# Antibody Fv mutants against a Scalindua integrase

Target, an integrase from Scalindua: MYANIDDFVEDLNKLKKEYLPNSELETVYKRTDKVSIRITISSSIFIDVYANIENNRYDLSLIKDNQRVFGYDNLESWHYHPLNKQDDHIEIDEPSFNKIFNELTNLIHIL

Starting Fv, each chain numbered sequentially: VH: EVQLVESGGNLVQPGGSLRLSCEVSGFIFSEYYMSWVRQAPGQGLEWLSIISHLGSTYYAESVKDRFTISRPDSKNTLYLQMNSLRAEDTGTYFCARVYISEPYAMDVWGQGTTVTVSS VL: DIQMTQSPSSLSASVGDRVTITCQASQDYDNPVNWYQQKPGKAPKLLIYGDTNRFTGVSSKFSGSGSGTHFTLTISSLQPEDIATYYCQQLDESSSSFGGGTKVEIK

Backbone model:
Amino acid sequence: MYANIDDFVEDLNKLKKEYLPNSELETVYKRTDKVSIRITISSSIFIDVYANIENNRYDLSLIKDNQRVFGYDNLESWHYHPLNKQDDHIEIDEPSFNKIFNELTNLIHIL
Amino acid sequence: EVQLVESGGNLVQPGGSLRLSCEVSGFIFSEYYMSWVRQAPGQGLEWLSIISHLGSTYYAESVKDRFTISRPDSKNTLYLQMNSLRAEDTGTYFCARVYISEPYAMDVWGQGTTVTVSS
Amino acid sequence: DIQMTQSPSSLSASVGDRVTITCQASQDYDNPVNWYQQKPGKAPKLLIYGDTNRFTGVSSKFSGSGSGTHFTLTISSLQPEDIATYYCQQLDESSSSFGGGTKVEIK
């Protein structure tokens, strides 16, 4: 996916600005090859984003009231967690982050 | 509310086996990593094992050939199977929930169950 | 494996004192550090996660800092309810280790 964590952070900032301009982005921690970022939509709605370029791990989770209600991750393989079916892990081909952010934006409007 | 309740701690002889349970409630169990941590009397915390939301398992070197963590799909229960028990396995065993996303932290703990390994 | 060396192993301080506990990783593993409080006979309780972030409901007198291999927990004004053993932890998706603990007492 990415060879440089700063390139990932740059792309994430662009997506946040395009899709979620009124949200607040905070770096929770950052290392040489890892980053954890929280995008705050409201006091109870967050997007938690994790990337580790060393082992090619990514997790983008929509959190409401401390529960994941939707998300994409590539633990073992790429899959997503459908809204209202959190136990389901639907295997997919590698998604674009643009597609993921478009879906997150649409879901946030109906929460 | 979110609760973790351990059970199954007992007195057991060296070389014996024991299965600990941790019943969970108040959250969607299948979305969280879970972990076991123990504490010998008067000693510090020792991480033993973690299991991912997808069932991948990892162990501390001290227990990896003797202990098995599991989380059967339909039961809202975390297990720790302990075999070939030794005196140094004596202690209080906690289950802990690991937060759903990075950065990982053990944000909810049970109250523990006591295991004593003694002749 | 990462070893977390915590110091001091115990300390005694007066009410109102600023207390600092340190934790050093054996090498730069690039994992964030968490801090826990454990009172006698109780389960541990999360205080700080991801190096510096206070967990929900944790008093602002607790703060975490550090980078690389050197991390600290600070209690800005020690009170009797803060008598406990404090643990640092590194944790990722596949492994963890705790520091040896720091027992905090009041003179």

All structures and binding effects described here were computed, not measured.

## VH Tyr33Asn, VL Gly50Asn

The first mutant put asparagine in place of VH Tyr33, which grazed target Arg57 and Leu75, and of VL Gly50, which grazed target Val28 and Tyr29. Here the changes lowered predicted binding and were dropped. No reliable pose emerged to explain why.

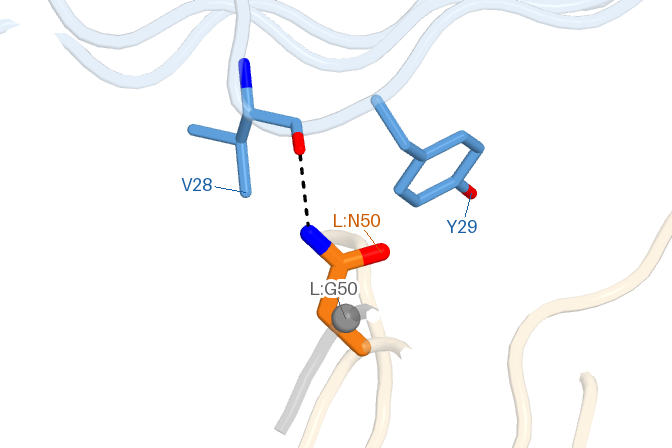
VL Gly50Asn near target Val28 and Tyr29, with old side chains gray, new ones orange and target residues blue. The close-ups each come from a single predicted structure, whose polar contacts are dashed; the description keeps to bonds found in a majority of the models.

## VH His53Tyr, VH Leu54Arg

Tyrosine went in place of VH His53 and arginine in place of VH Leu54, both CDR-H2 residues resting on target Leu75 and His89. Versus the starting design, this mutant was predicted to bind better and became the running best.

The tyrosine kept both contacts and hydrogen-bonded to target Asp73. The arginine formed a salt bridge with target Glu91 and hydrogen bonds to His79 and the Leu75 backbone. Hydrogen-bond donors with longer reach probably suited this acidic patch.

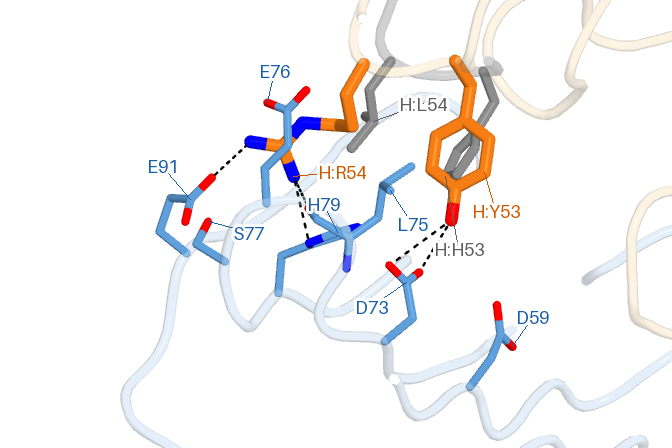
VH His53Tyr and Leu54Arg with target Asp73, Leu75, His79 and Glu91.

## VH Arg54His, VH Glu102Tyr, VL Pro32Trp

Histidine in place of VH Arg54 came with tyrosine in place of VH Glu102 and tryptophan in place of VL Pro32. The arginine had bridged to target Glu91, the glutamate had bonded to target Tyr29 and Ser36, and the proline had leaned on that same tyrosine. When these changes were applied, binding was expected to weaken, and they were discarded.

The histidine still bonded to target His79 but lost the salt bridge, while VH Tyr102 lacked the bond to target Tyr29. The tryptophan's new backbone bond to that tyrosine apparently did not compensate.

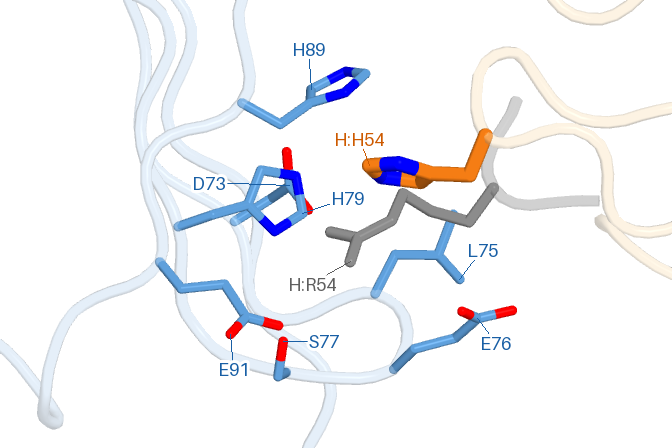
VH Arg54His with target Leu75, His79, His89 and Glu91.

## VH Glu102Val, VL Pro32Ser

This mutant had valine in place of VH Glu102 and serine in place of VL Pro32, both of which touched target Tyr29. Predicted binding went down, so neither was kept.

The serine still touched that ring, but the valine could not hydrogen-bond to it, and VH Pro103 lost contact too. Looser packing around it may have mattered.

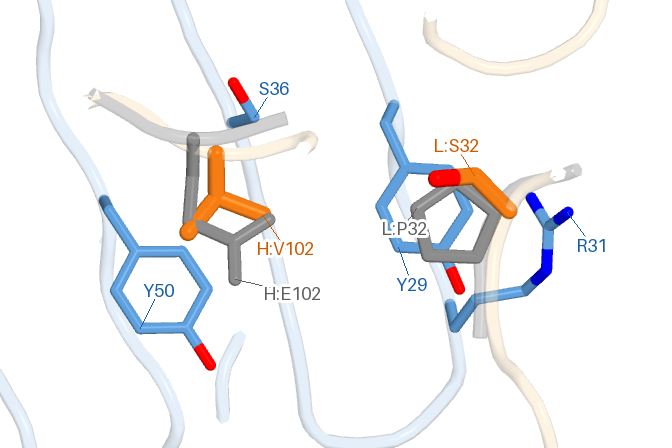
VH Glu102Val and VL Pro32Ser with target Tyr29, Ser36 and Tyr50.

## VH Ile28Arg, VL Asn31Tyr, VL Gly50Ile

Arginine went in place of VH Ile28, tyrosine in place of VL Asn31 and isoleucine in place of VL Gly50. VH Ile28 had brushed target Gln86 and Asp87, the asparagine had bonded to target Arg31 and Lys34, and the glycine had skirted target Val28 and Tyr29. With these in place, modelled engagement was far worse than for the running best, and they were dropped.

The pose was too uncertain to interpret, though lost hydrogen bonds or crowding were plausible causes.

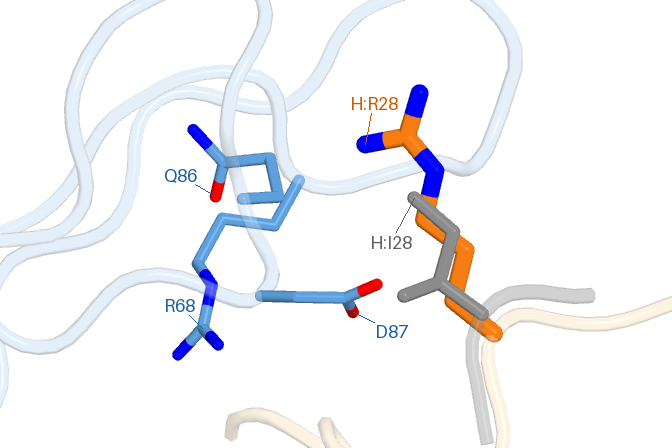
VH Ile28Arg near target Arg68, Gln86 and Asp87.

## VH Tyr32Ser, VL Gly50Arg

Serine in place of VH Tyr32, which grazed target Asn66, accompanied arginine in place of VL Gly50, beside target Val28 and Tyr29. The changes hurt predicted binding badly and were discarded.

Again no dependable pose formed. All three mutants without one had replaced this glycine, hinting at limited room, although each carried other changes.

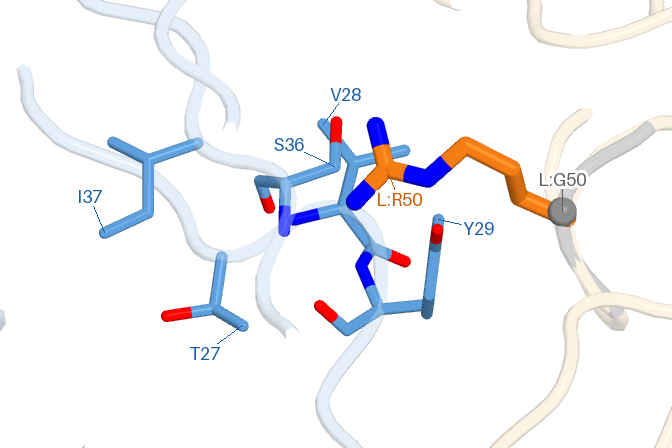
VL Gly50Arg, laid onto the earlier design's pose, near target Val28, Tyr29 and Ser36.

## VH Ile100Leu, VH Glu102His, VL Arg54Leu

In CDR-H3, leucine went in place of VH Ile100, which contacted target Arg68, and histidine in place of VH Glu102, which contacted target Tyr29, Ser36 and Tyr50. Leucine also went in place of VL Arg54, which had no stable target contact. Here the changes raised predicted binding, giving a new running best.

VH Leu100 stayed against target Arg68 and VH His102 against target Tyr50, while VL Leu54 remained uninvolved. Several hydrogen bonds disappeared, so the contacts did not explain the gain.

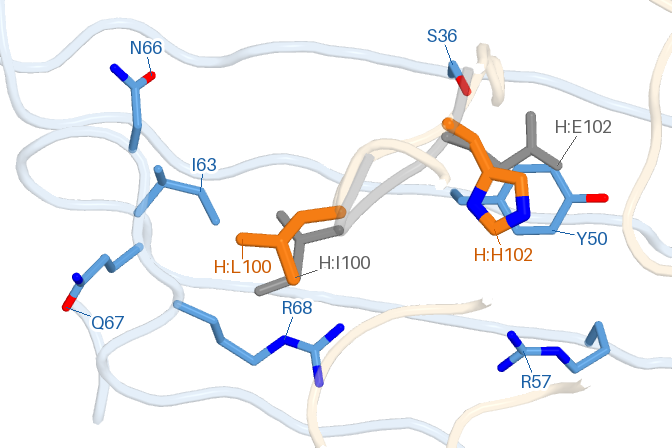
VH Ile100Leu and Glu102His with target Ser36, Tyr50, Ile63 and Arg68.

## VH Tyr53Val, VH Ser56Thr, VH Leu100Pro

This mutant had valine in place of VH Tyr53, threonine in place of VH Ser56 and proline in place of VH Leu100. The old residues had engaged target Asp73 and Leu75, Glu76, and Arg68, respectively. Versus the running best, it was predicted to bind far worse and was dropped.

The threonine preserved the bond to target Glu76, but the valine lost its predecessor's partners and the proline made no lasting contact. VH Arg54 also lost its salt bridge. Shortening two side chains probably undermined the VH side of the interface.

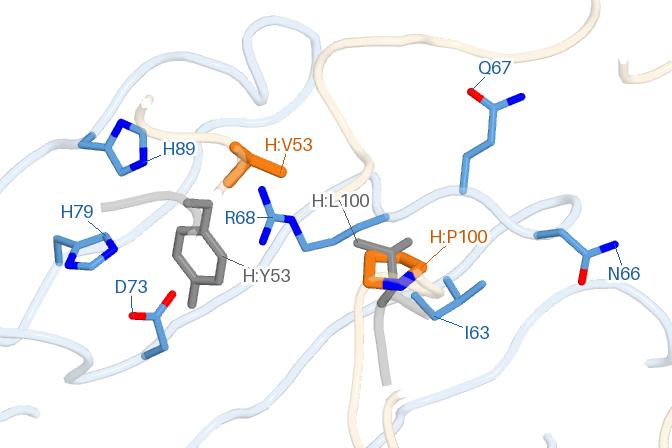
VH Tyr53Val and Leu100Pro with target Ile63, Arg68, Asp73 and His89.

## VH Arg54Ser, VL Asp30Tyr, VL Asn53Gly

Serine went in place of VH Arg54, tyrosine in place of VL Asp30 and glycine in place of VL Asn53. These positions had supplied, respectively, the network around target Glu91, contacts with target Arg31 and Lys34, and a bond to the target's Val28 backbone. When the changes were applied, binding was expected to weaken sharply, and none was retained.

No trustworthy pose resulted. Serine could not supply arginine's reach or charge, but its share of the loss was unknown.

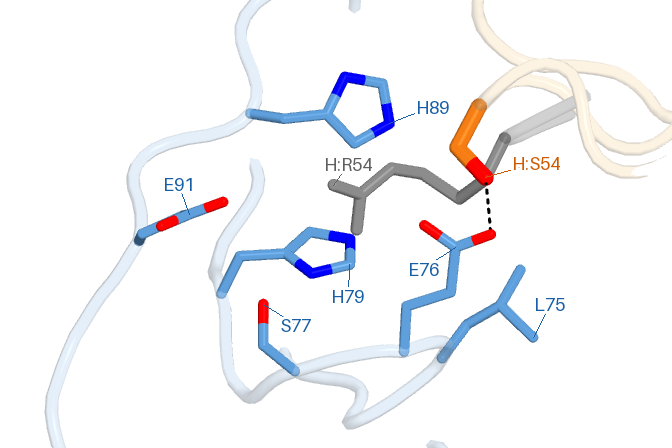
VH Arg54Ser near target Leu75, His79 and Glu91.

## VH Tyr53Trp, VL Tyr29Phe

Tryptophan in place of VH Tyr53, which engaged target Asp73 and Leu75, came with phenylalanine in place of VL Tyr29, which grazed target Lys34. Predicted binding went down, and the running best stood.

The tryptophan still lay on target Leu75 but missed Asp73, and the phenylalanine made no consistent contact. As with valine, the tyrosine hydroxyl seemed a likely loss at VH position 53.

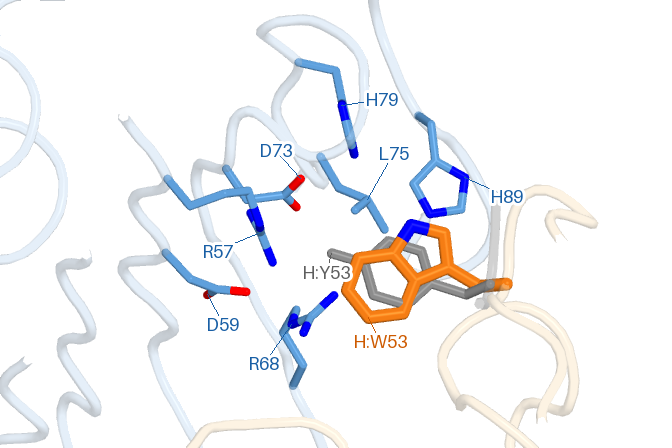
VH Tyr53Trp with target Asp73, Leu75 and His79.

## VH Ile28Ser, VL Asp30Trp

Serine went in place of VH Ile28, which rested on target Gln86, and tryptophan in place of VL Asp30, which contacted target Arg31 and Lys34. With these in place, modelled engagement was worse than for the running best, and both were dropped.

The serine lost contact, and the tryptophan retained only target Arg31. The pose shifted, separating VH Glu31 from target Arg68 and VH Tyr53 from target Asp73 and Leu75, which probably accounted for the decline.

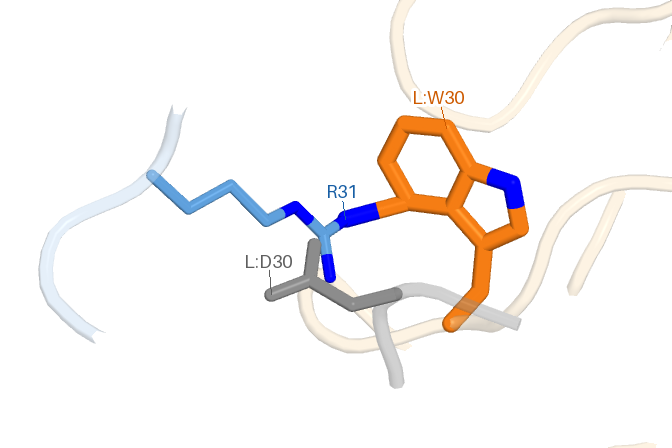
VL Asp30Trp beside target Arg31, with the old binder laid onto the new pose.

## VL Tyr29Asn

This mutant had only asparagine in place of VL Tyr29, a CDR-L1 residue that grazed target Lys34. The change helped predicted binding and entered the running best.

The new residue made a backbone hydrogen bond with target Arg31. Exchanging a little-used ring for a small polar side chain may have let the loop settle against that strand.

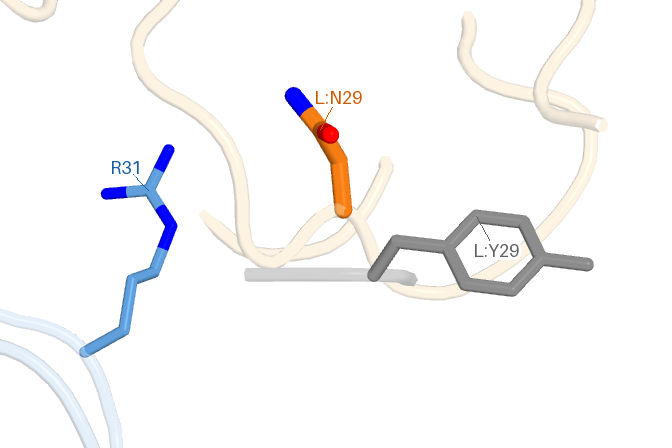
VL Tyr29Asn beside target Arg31.

## VL Gly50Leu

The only change was leucine in place of VL Gly50, which lay at the edge of contact with target Val28 and Tyr29. Here the change greatly lowered predicted binding and was discarded.

The leucine pressed against both residues, but VH Leu100, Ser101 and Pro103 lost packing on target Gln67, Asp48 and Tyr29, respectively. The added bulk probably wedged CDR-H3 away, consistent with the poor showing of every mutant that replaced this glycine.

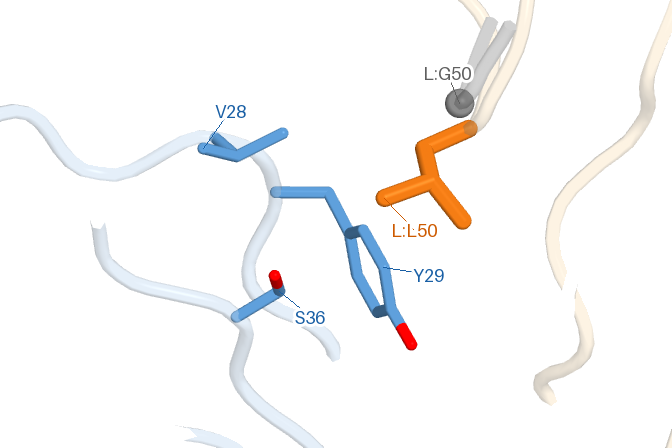
VL Gly50Leu with target Val28, Tyr29 and Ser36.

## VH Ile28Thr, VH Glu31Asn

Threonine went in place of VH Ile28, which touched target Gln86, and asparagine in place of VH Glu31. The glutamate had formed a salt bridge with target Arg68 and hydrogen bonds to His81 and the Asp87 backbone. Versus the running best, this mutant was predicted to bind worse and was dropped.

The threonine bonded to target Gln86, while the asparagine reached only target Arg68. A neutral hydrogen bond was probably a poor substitute for the glutamate's charged network.

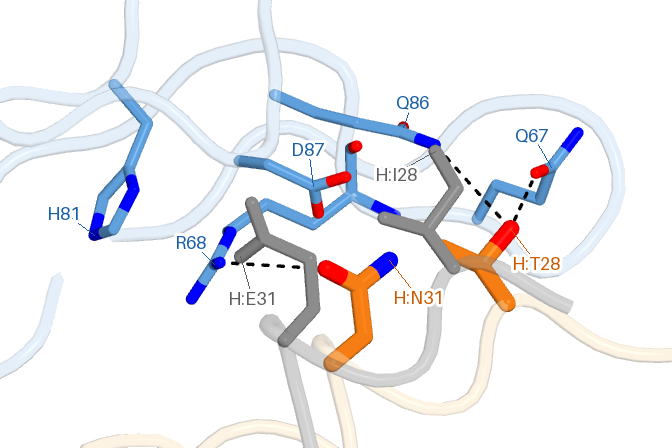
VH Ile28Thr and Glu31Asn with target Arg68, His81, Gln86 and Asp87.

## VH Tyr33His, VH Tyr104Glu

Histidine in place of VH Tyr33, which rested on target Leu75, accompanied glutamate in place of VH Tyr104, which grazed target Arg57. When both were applied, binding was expected to weaken, and they were not kept.

The histidine only skimmed target Leu75, and the glutamate formed no salt bridge with target Arg57. CDR-L1 also lost backbone bonds to target Tyr29, Arg31 and Lys34, suggesting a wider disturbance.

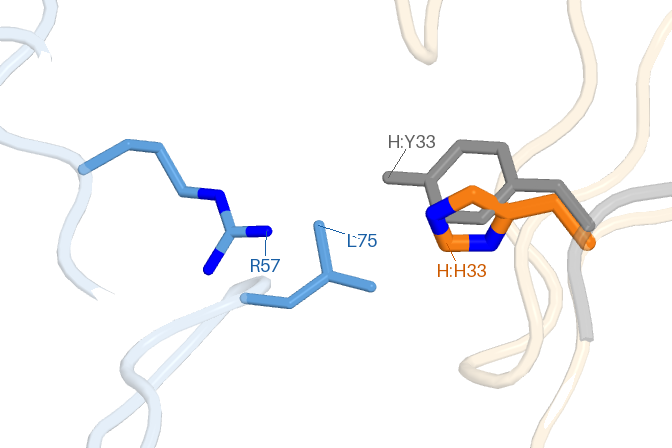
VH Tyr33His near target Arg57 and Leu75.

## VH Tyr33His

Histidine in place of VH Tyr33, beside target Leu75, was then tried alone. Predicted binding stayed roughly flat, and the running best stood.

Contact with target Leu75 thinned again, perhaps offset by VH Tyr53 reaching target His79 and His81. This implicated VH Glu104, alone or together with the histidine, in the preceding decline.

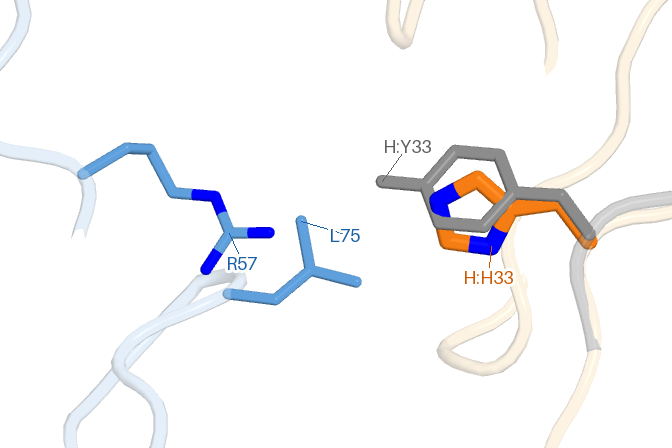
VH Tyr33His alone, near target Arg57 and Leu75.

## The resulting design

The overall best carried VH Tyr53, Arg54, Leu100 and His102, with VL Asn29 and Leu54. It was predicted to bind far better than the start, with moderate confidence in its interface.

Final sequence: VH: EVQLVESGGNLVQPGGSLRLSCEVSGFIFSEYYMSWVRQAPGQGLEWLSIISYRGSTYYAESVKDRFTISRPDSKNTLYLQMNSLRAEDTGTYFCARVYLSHPYAMDVWGQGTTVTVSS VL: DIQMTQSPSSLSASVGDRVTITCQASQDNDNPVNWYQQKPGKAPKLLIYGDTNLFTGVSSKFSGSGSGTHFTLTISSLQPEDIATYYCQQLDESSSSFGGGTKVEIK

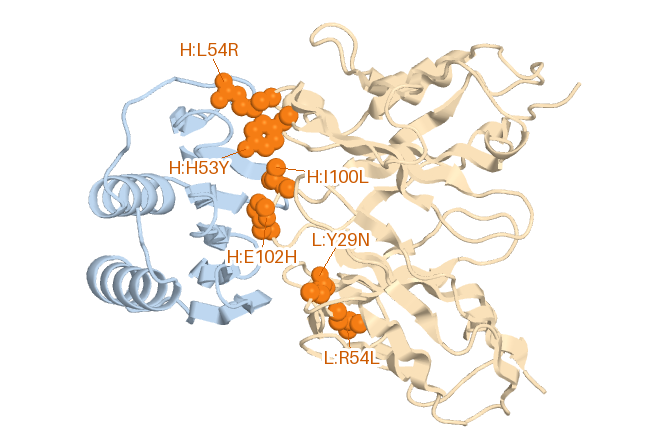
The final complex, with the target pale blue, the binder pale orange and changed side chains as orange spheres.

## What the predictions favored

On the VH side, the predictions favored complementary polar groups: a tyrosine hydroxyl at position 53 for target Asp73, a long cation at 54 for target Glu91, and glutamate at 31 for target Arg68. CDR-H3 supplied packing, with VH Leu100 against target Ile63, Gln67 and Arg68, VH His102 on target Tyr50, and VH Pro103 on target Val28 and Tyr29. These preferences rested mostly on combined changes.

On the VL side, they favored small polar residues at positions 29 to 31, allowing backbone bonds to target Tyr29, Arg31 and Lys34. VL Asp51 and Glu93 formed salt bridges with target Arg31 and Arg57, respectively, but were never varied.

The clearest thing to avoid was bulk in place of VL Gly50. Mutants with large aromatics at VL positions 30 to 32, shorter side chains at VH 53 or 54, or glutamate at VH 104 were also predicted to bind worse.